The target is the pilus retraction motor protein PilT, from Pseudomonadota.

Target sequence: MRILLDSHLLVWISEESPRLPKIVERLLEDGEHRFFFSAASLWELAIKSALGKSDYHVDVMQLYSELLDNEYEELPLSSRHAFALAGLPPIHKDPFDRMLIAQSISEGMLLLTSDETIARYNGTIKLAR

Starting binder sequence: SDLFDFMIAFFADMLQNEDSEELKEYARAFEKQFPGNDLLSEFFREVIKSKSKEEIREAFERFRSRALS

In silico complex, binder last:
């Protein structure tokens, strides 16, 4: 499967955090999947750090390099993703999370998330507990 | 460009879901992260100086019009 990881999961993978759900660890070890990260997640981490709203002290350039070095694939932002965003119901307010949902729908990817609000959207979304 | 398309979609979405103080906060952060783009910088400055969500919406429509031309 092609799996899009949310921003929290990316950070927890990079930090080897005990907060990373066991289901995610099993999926990563499975070898049957391609894992993607969005440019929107990198922007989110950089912007929320500048706003003082991030619990993470993440060097975004280093995270980007590590993700590529570990065979994670980048999903760039495109106009098709912007069109999909306009069609999302107002369940979640965070614009970066809404962009991830839009990208997963537009690209036909499974969005893997730890956020219960994201999981309320119709689509190929898996809540990782 | 892809950047303008993203900013149009992103701010259109925020305008439906966020209040004016939140929109200004994002504009300040974006201004710091994307220096050197005159059209975007002008838009972010107009958002930061706005006194109401309606003024922010008007600034966005001007930005969108120029970005799409």
């Amino acid at each position: 499967m092609r799996i899009l990881l949310d921003s929290h999961l990316l950070v927890w993978i990079s930090e080897e955090s005990p907060r990373l759900p066991k289901i995610v660890e099993r999926l990563l070890e499975d070898g049957e999947h391609r894992f993607f990260f969005s440019a929107a997640s990198l922007w989110e981490l950089a912007i929320k750090s500048a706003l003082g709203k991030s619990d993470y002290h993440v060097d975004v350039m280093q995270l980007y390099s590590e993700l590529l070095d570990n065979e994670y694939e980048e999903l760039p932002l495109s106009s098709r993703h912007a069109f999909a965003l306009a069609g999302l119901p107002p369940i979640h307010k965070d614009p970066f999370d809404r962009m991830l949902i839009a990208q997963s729908i537009s690209e036909g990817m499974l969005l893997l998330t730890s956020d219960e609000t994201i999981a309320r959207y119709n689509g190929t979304i898996k809540l990782a507990r | 460009s892809d950047l303008f398309d993203f900013m149009i979609a992103f701010f259109a979405d925020m305008l439906q879901n966020e209040d004016s103080e939140e929109l200004k906060e994002y504009a300040r952060a974006f201004e710091k992260q994307f220096p050197g783009n005159d059209l975007l910088s002008e838009f972010f400055r107009e958002v930061i100086k706005s006194k109401s969500k309606e003024e922010i919406r008007e600034a966005f429509e001007r930005f969108r019009s120029r970005a799409l031309s």

Every structure and outcome described here comes from computation, and no binding has been measured.

What does N17I/E25G do to the starting design, the initial baseline? The binder's Asn17, in helix 1, grazes the target's Pro90, Lys93 and Arg98, while Glu25, in helix 2, lies against the target's Leu51 and forms a salt bridge with Lys53. The variant is predicted to bind worse. It cannot be placed reliably on the target, so its contacts are unknown. Glycine gives up the salt bridge and tends to loosen helices, though either substitution could be responsible.

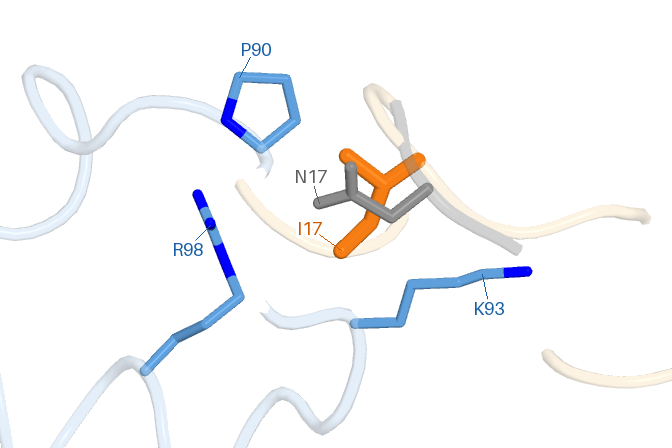
N17I beside the target's Pro90, Lys93 and Arg98, with the old side chain gray, the new one orange and target residues blue. In every panel, a dashed line is a polar contact in that particular model; the text counts only contacts that most of the models share.

How does D5Y/Y26V fare? In the binder, Asp5 of helix 1 hydrogen-bonds to the target's Ser79, and Tyr26 of helix 2 rests against the target's Ile47, Pro95 and Phe96. Predicted affinity decreases, and the binding position becomes uncertain. Valine is probably too short to cover the hydrophobic patch beneath the ring, but the added bulk at position 5 may also matter.

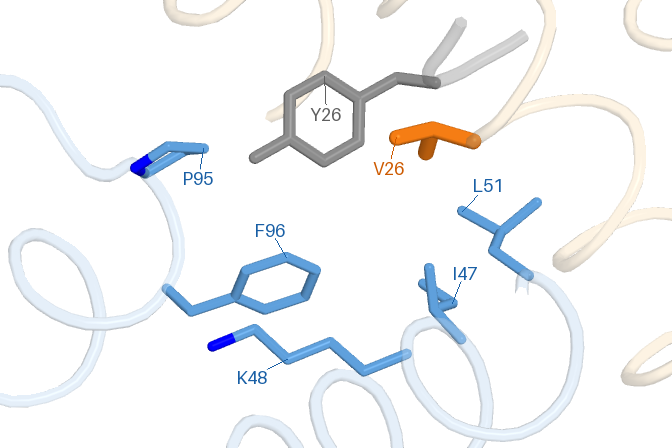
Y26V with the target's Ile47, Lys48, Leu51, Pro95 and Phe96.

What if the ring moves one place along, with E25F/Y26M? This replaces the binder's link to the target's Leu51 and Lys53 along with its cover for Ile47, Pro95 and Phe96. The result is a poorer predicted binder, with no dependable placement. Phenylalanine cannot form a salt bridge, and flexible methionine may be an inadequate stand-in for a flat ring.

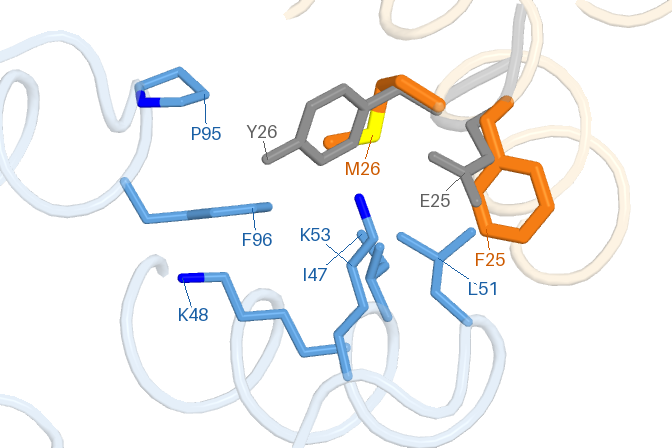
E25F/Y26M laid onto the baseline's pose, near the target's Ile47, Leu51, Lys53, Pro95 and Phe96.

What comes of D5G/K51E? The binder's Asp5 supplies the hydrogen bond to the target's Ser79, whereas its Lys51, in a loop, has no lasting contact with PilT. The modelled interface improves greatly, and this variant becomes the baseline.

Gly5 only brushes the target's Ser79 and Phe83, and Glu51 stays off the interface, but contacts shift along helix 1. The binder's Asp2 gains a backbone hydrogen bond to the target's Ser79, its Phe6 reaches Ala82, and its Ala9 reaches Phe83. Meanwhile, the binder's Leu3 leaves the target's Trp43, and its Asp13 loses nonpolar contact with Arg98. Removing the aspartate may let the helix settle more favorably, although the charge reversal at position 51 could contribute too.

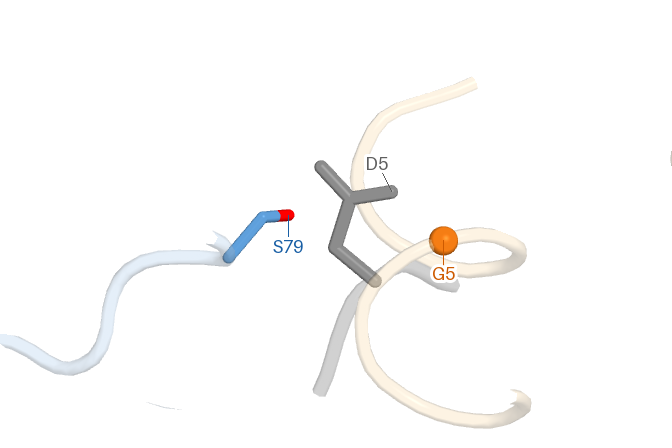
D5G next to the target's Ser79.

Can helix 1 accommodate F10I/M14Y? The binder's Phe10 nestles among the target's Trp43, Pro95, Phe96 and Met99, and its Met14 leans on Pro95. Predicted affinity decreases sharply, leaving no trustworthy model of the complex. Isoleucine may underfill the aromatic site, tyrosine may crowd the proline, or both.

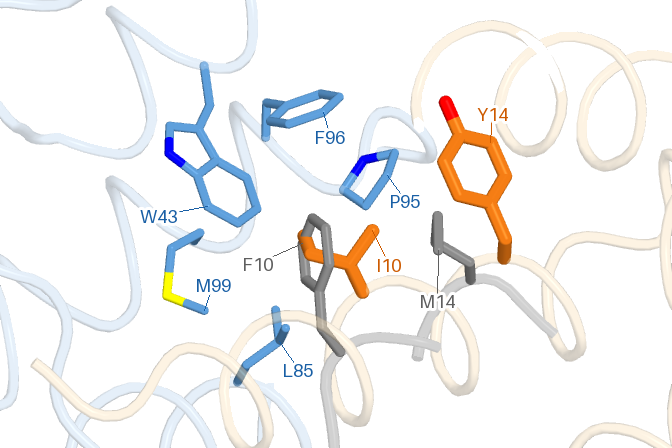
F10I/M14Y among the target's Trp43, Leu85, Pro95, Phe96 and Met99.

What happens to helix 2 with Y26K/F30M? The binder's Tyr26 covers the target's Ile47, Pro95 and Phe96, while its Phe30 touches Trp43 and Ile47. This variant is predicted to bind much worse, and where it sits is unresolved. Both rings are lost, and lysine brings a charge toward a nonpolar surface. Valine, methionine and lysine at position 26 have all appeared in losing pairs, suggesting that the tyrosine matters.

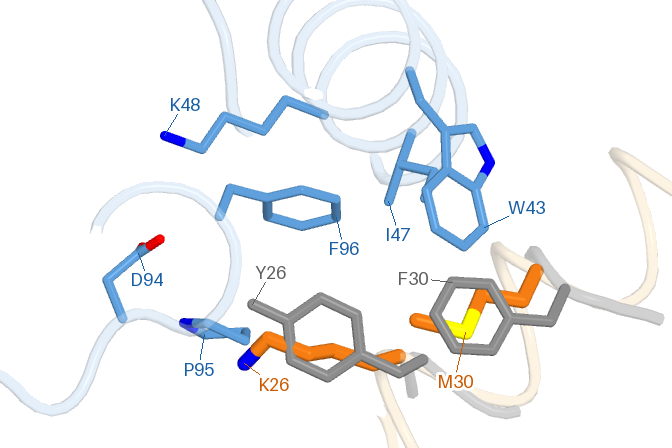
Y26K/F30M with the target's Trp43, Ile47, Lys48, Asp94, Pro95 and Phe96.

How does the end of helix 1 respond to M14E/E18Q? The binder's Met14 contacts the target's Pro95, and Glu18, in the following loop, skims the target's Lys93, Asp94 and Pro95. The modelled interface deteriorates severely, and no reliable arrangement emerges. A plausible cause is the new carboxylate, which would have to shed water to sit against proline, though the glutamine is not tested alone.

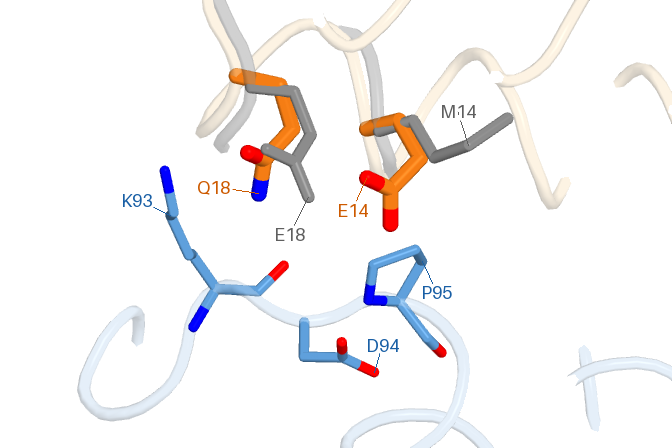
M14E/E18Q overlaid on the baseline's pose, beside the target's Lys93, Asp94 and Pro95.

What about the chemically milder F10Y/M14I? The binder's Phe10 again starts among the target's Trp43, Pro95, Phe96 and Met99, with its Met14 on Pro95. This is a far poorer predicted binder, whose contacts cannot be read with confidence. Tyrosine may bury a hydroxyl without a partner, and branched isoleucine may not follow methionine's path. Hydrophobicity alone seems insufficient at this pair of positions.

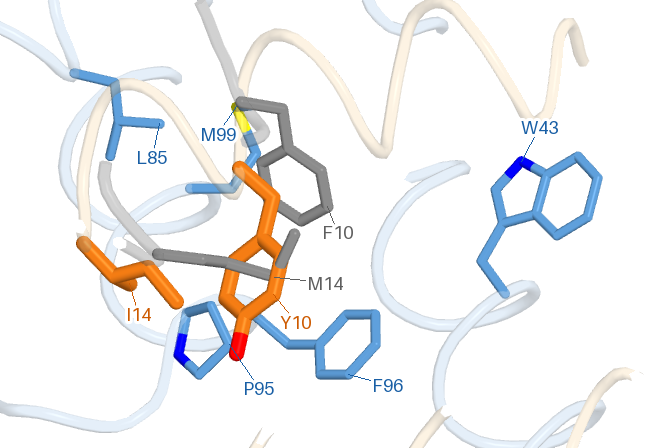
F10Y/M14I with the target's Trp43, Leu85, Pro95, Phe96 and Met99.

Where does D2E/M14Y lead? The binder's Asp2, near the start of helix 1, makes a backbone hydrogen bond to the target's Ser79, and its Met14 lies on Pro95. Predicted affinity decreases steeply, and the variant finds no convincing position. Lengthening an acidic side chain need not disturb a backbone bond, so suspicion falls on Tyr14, which also appeared in an earlier large loss.

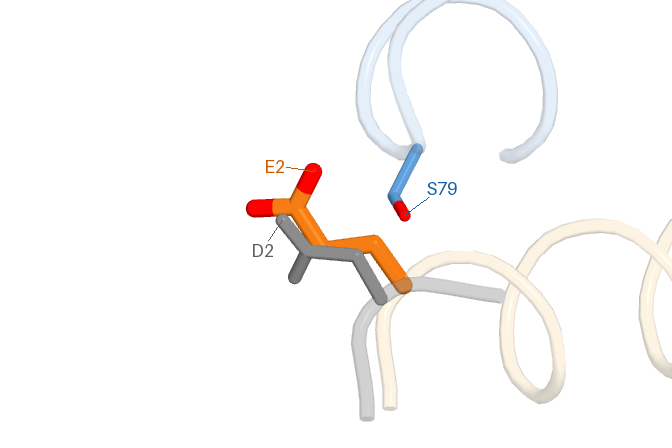
D2E superimposed on the baseline's pose, next to the target's Ser79.

And what of D2E/E18L? Alongside the same substitution near the target's Ser79, this replaces the binder's loop glutamate, which only lightly meets the target's Lys93, Asp94 and Pro95. The variant is a much better predicted binder and takes over as the baseline.

The binder's Glu2 keeps the backbone hydrogen bond, and its Leu18 now fits against the target's Lys93 and Pro95. Leucine suits both the proline ring and lysine's hydrocarbon stem, and it removes a negative charge near the target's Asp94. That makes it the likelier source of the gain, though it is not isolated. Since Glu2 is evidently tolerated, Tyr14 looks more responsible for the previous result.

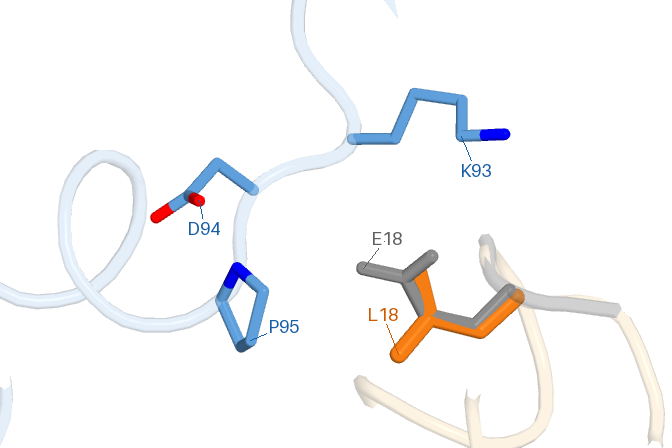
E18L beside the target's Lys93, Asp94 and Pro95.

Does helix 1 have room for A9I/N17Q? The binder's Ala9 sits against the target's Ala82 and Phe83, and its Asn17 now rests on Lys93 and Arg98. The variant is predicted to bind worse. Both new side chains keep those partners, but the binder's Glu2 loses its backbone hydrogen bond to the target's Ser79. Bulkier isoleucine may nudge the start of the helix away from the surface.

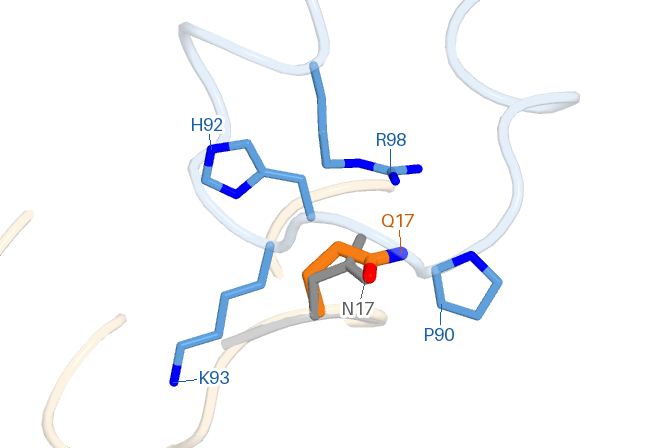
N17Q with the target's Pro90, His92, Lys93 and Arg98.

What is the effect of F6W/D13M, also in helix 1? The binder's Phe6 lies among the target's Trp43, Leu77, Ala82 and Met99, while its Asp13 touches Leu85 and forms a salt bridge with Arg98. The modelled interface deteriorates greatly, to the point that the binder's location is unclear. Tryptophan may be too large for the site, and methionine cannot pair with arginine's charge. Either could account for the loss.

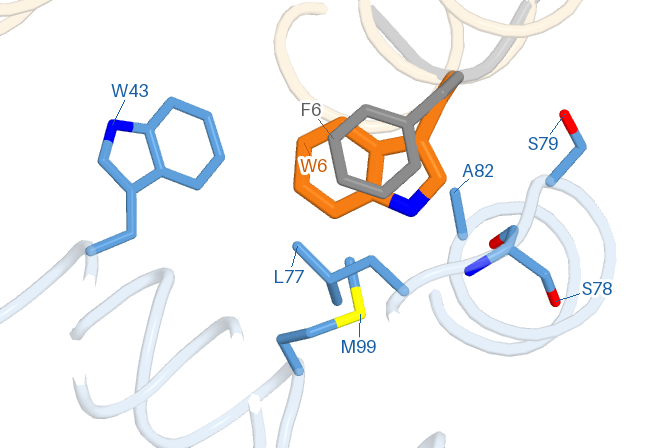
F6W laid onto the baseline's pose, among the target's Trp43, Leu77, Ser78, Ser79, Ala82 and Met99.

Does G5T/S65Q make a difference? The binder's Gly5 makes only glancing contact with the target's Ser79 and Phe83, and its Ser65, in helix 4, has no regular partner on PilT. Predicted affinity is essentially unchanged, so the baseline stays. Thr5 makes fuller contact with Ser79 and Phe83, while Gln65 remains off the interface. Extra contact need not bring a gain, and glycine itself appears dispensable, since another small, uncharged residue serves about as well.

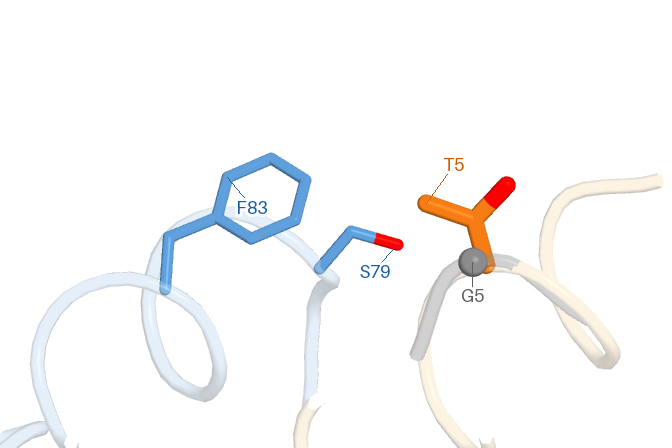
G5T next to the target's Ser79 and Phe83.

How does the binder take F6S/N17D? Its Phe6 occupies the site formed by the target's Trp43, Leu77, Ala82 and Met99, and its Asn17 lies along Lys93 and Arg98. It is predicted to bind far worse, with no credible binding position. Aspartate might seem a good match for those positive neighbors, but any benefit is probably outweighed by serine leaving the hydrophobic site largely empty.

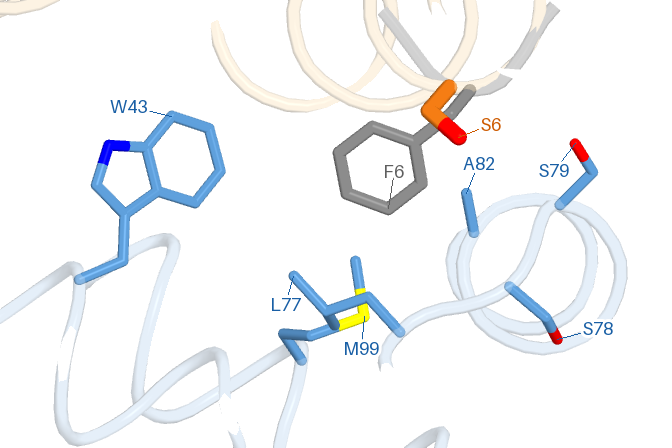
F6S placed on the baseline's pose, with the target's Trp43, Leu77, Ser78, Ser79, Ala82 and Met99.

What follows from N17Q/Q33S? The binder's Asn17 contacts the target's Lys93 and Arg98, and its Gln33, in helix 2, hydrogen-bonds to the target's Trp43 and touches Ile47. The modelled interface holds about level, and the baseline is kept.

Gln17 retains the same partners, and Ser33 preserves the hydrogen bond while giving up Ile47. The binder's Phe30 also gains contact with the target's Phe96. Both positions seem to accept another neutral polar residue, which points toward Ile9 as the cause of the loss with A9I/N17Q.

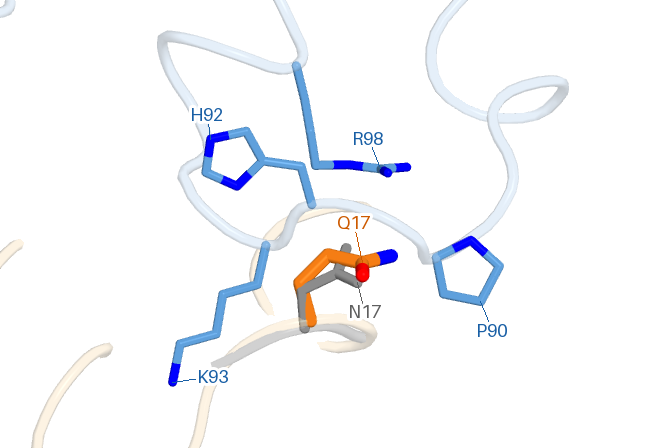
N17Q near the target's Pro90, His92, Lys93 and Arg98.

How does F6Q/E22I compare? The binder's Phe6 touches the target's Trp43, Leu77, Ala82 and Met99, and its Glu22, in helix 2, forms a salt bridge with the target's Lys93, having paired with Lys53 in the starting design. Predicted affinity decreases substantially.

Gln6 holds on to Leu77 alone, and Ile22 makes no consistent contact. The binder's Glu2, Ala9 and Asn17 also lose their links to the target's Ser79, Phe83 and Arg98, respectively. Losses spread along helix 1 suggest that Phe6 anchors it, although the missing salt bridge may share the blame.

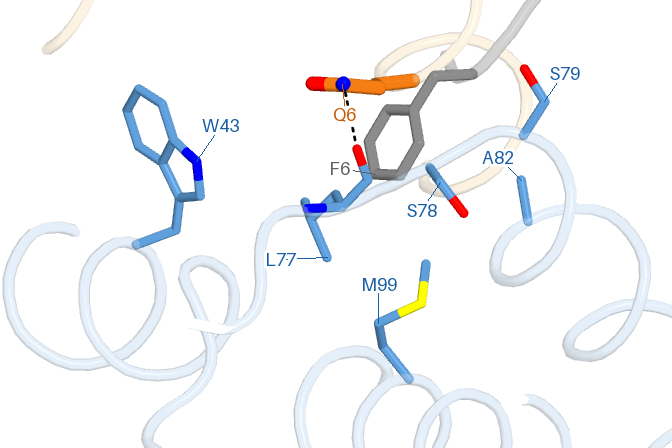
F6Q among the target's Trp43, Leu77, Ser78, Ser79, Ala82 and Met99.

What does E25Y/F30A bring? The binder's Glu25 touches the target's Leu51 and pairs with Lys53, while its Phe30 lies against Trp43 and Ile47. The variant is a much poorer predicted binder. Tyr25 keeps Leu51 but has no salt bridge, Ala30 no longer engages the target, and the binder's Gln33 slips off Ile47. A ring at position 25 apparently cannot make up for the combined loss of the charge pair and the ring at position 30.

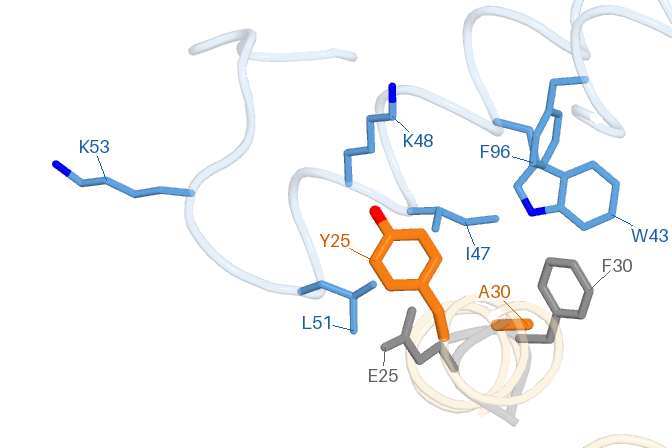
E25Y/F30A with the target's Trp43, Ile47, Lys48, Leu51, Lys53 and Phe96.

The best design overall carries D2E/D5G/E18L/K51E. It is predicted to bind far better than the starting design, and its interface is modelled with confidence.

Final binder sequence: SELFGFMIAFFADMLQNLDSEELKEYARAFEKQFPGNDLLSEFFREVIKSESKEEIREAFERFRSRALS

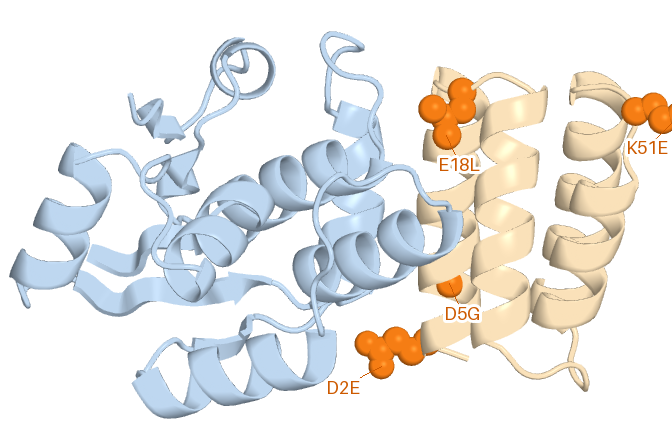
The whole final complex, with the target pale blue, the binder pale orange and the side chains that differ from the start as orange spheres.

The predictions favor a binder whose first two helices lay aromatic rings across PilT's hydrophobic surface. The binder's Phe6 and Phe10 cover the target's Trp43 and Met99, extending to Leu77 and Ala82 on one side and Pro95 and Phe96 on the other. Its Tyr26 and Phe30, helped by Ala29, cover the area around the target's Ile47. Its Met14 and Leu18 supply nonpolar contact with the target's Pro95.

Around this core, the models favor acidic binder residues at positions 13, 22 and 25, facing the target's Arg98, Lys93 and Lys53. Neutral polar side chains suit positions 17 and 33, the latter hydrogen-bonding to the target's Trp43. Near the target's Ser79, Ala82 and Phe83, they favor glycine or threonine at binder position 5, alanine at 9, and a backbone hydrogen bond from position 2.

The changes to avoid, according to these predictions, are resizing the core rings or making them more polar, replacing Met14, adding bulk at position 9 and giving up salt bridges. Because every variant pairs substitutions, each preference for an individual position remains an inference.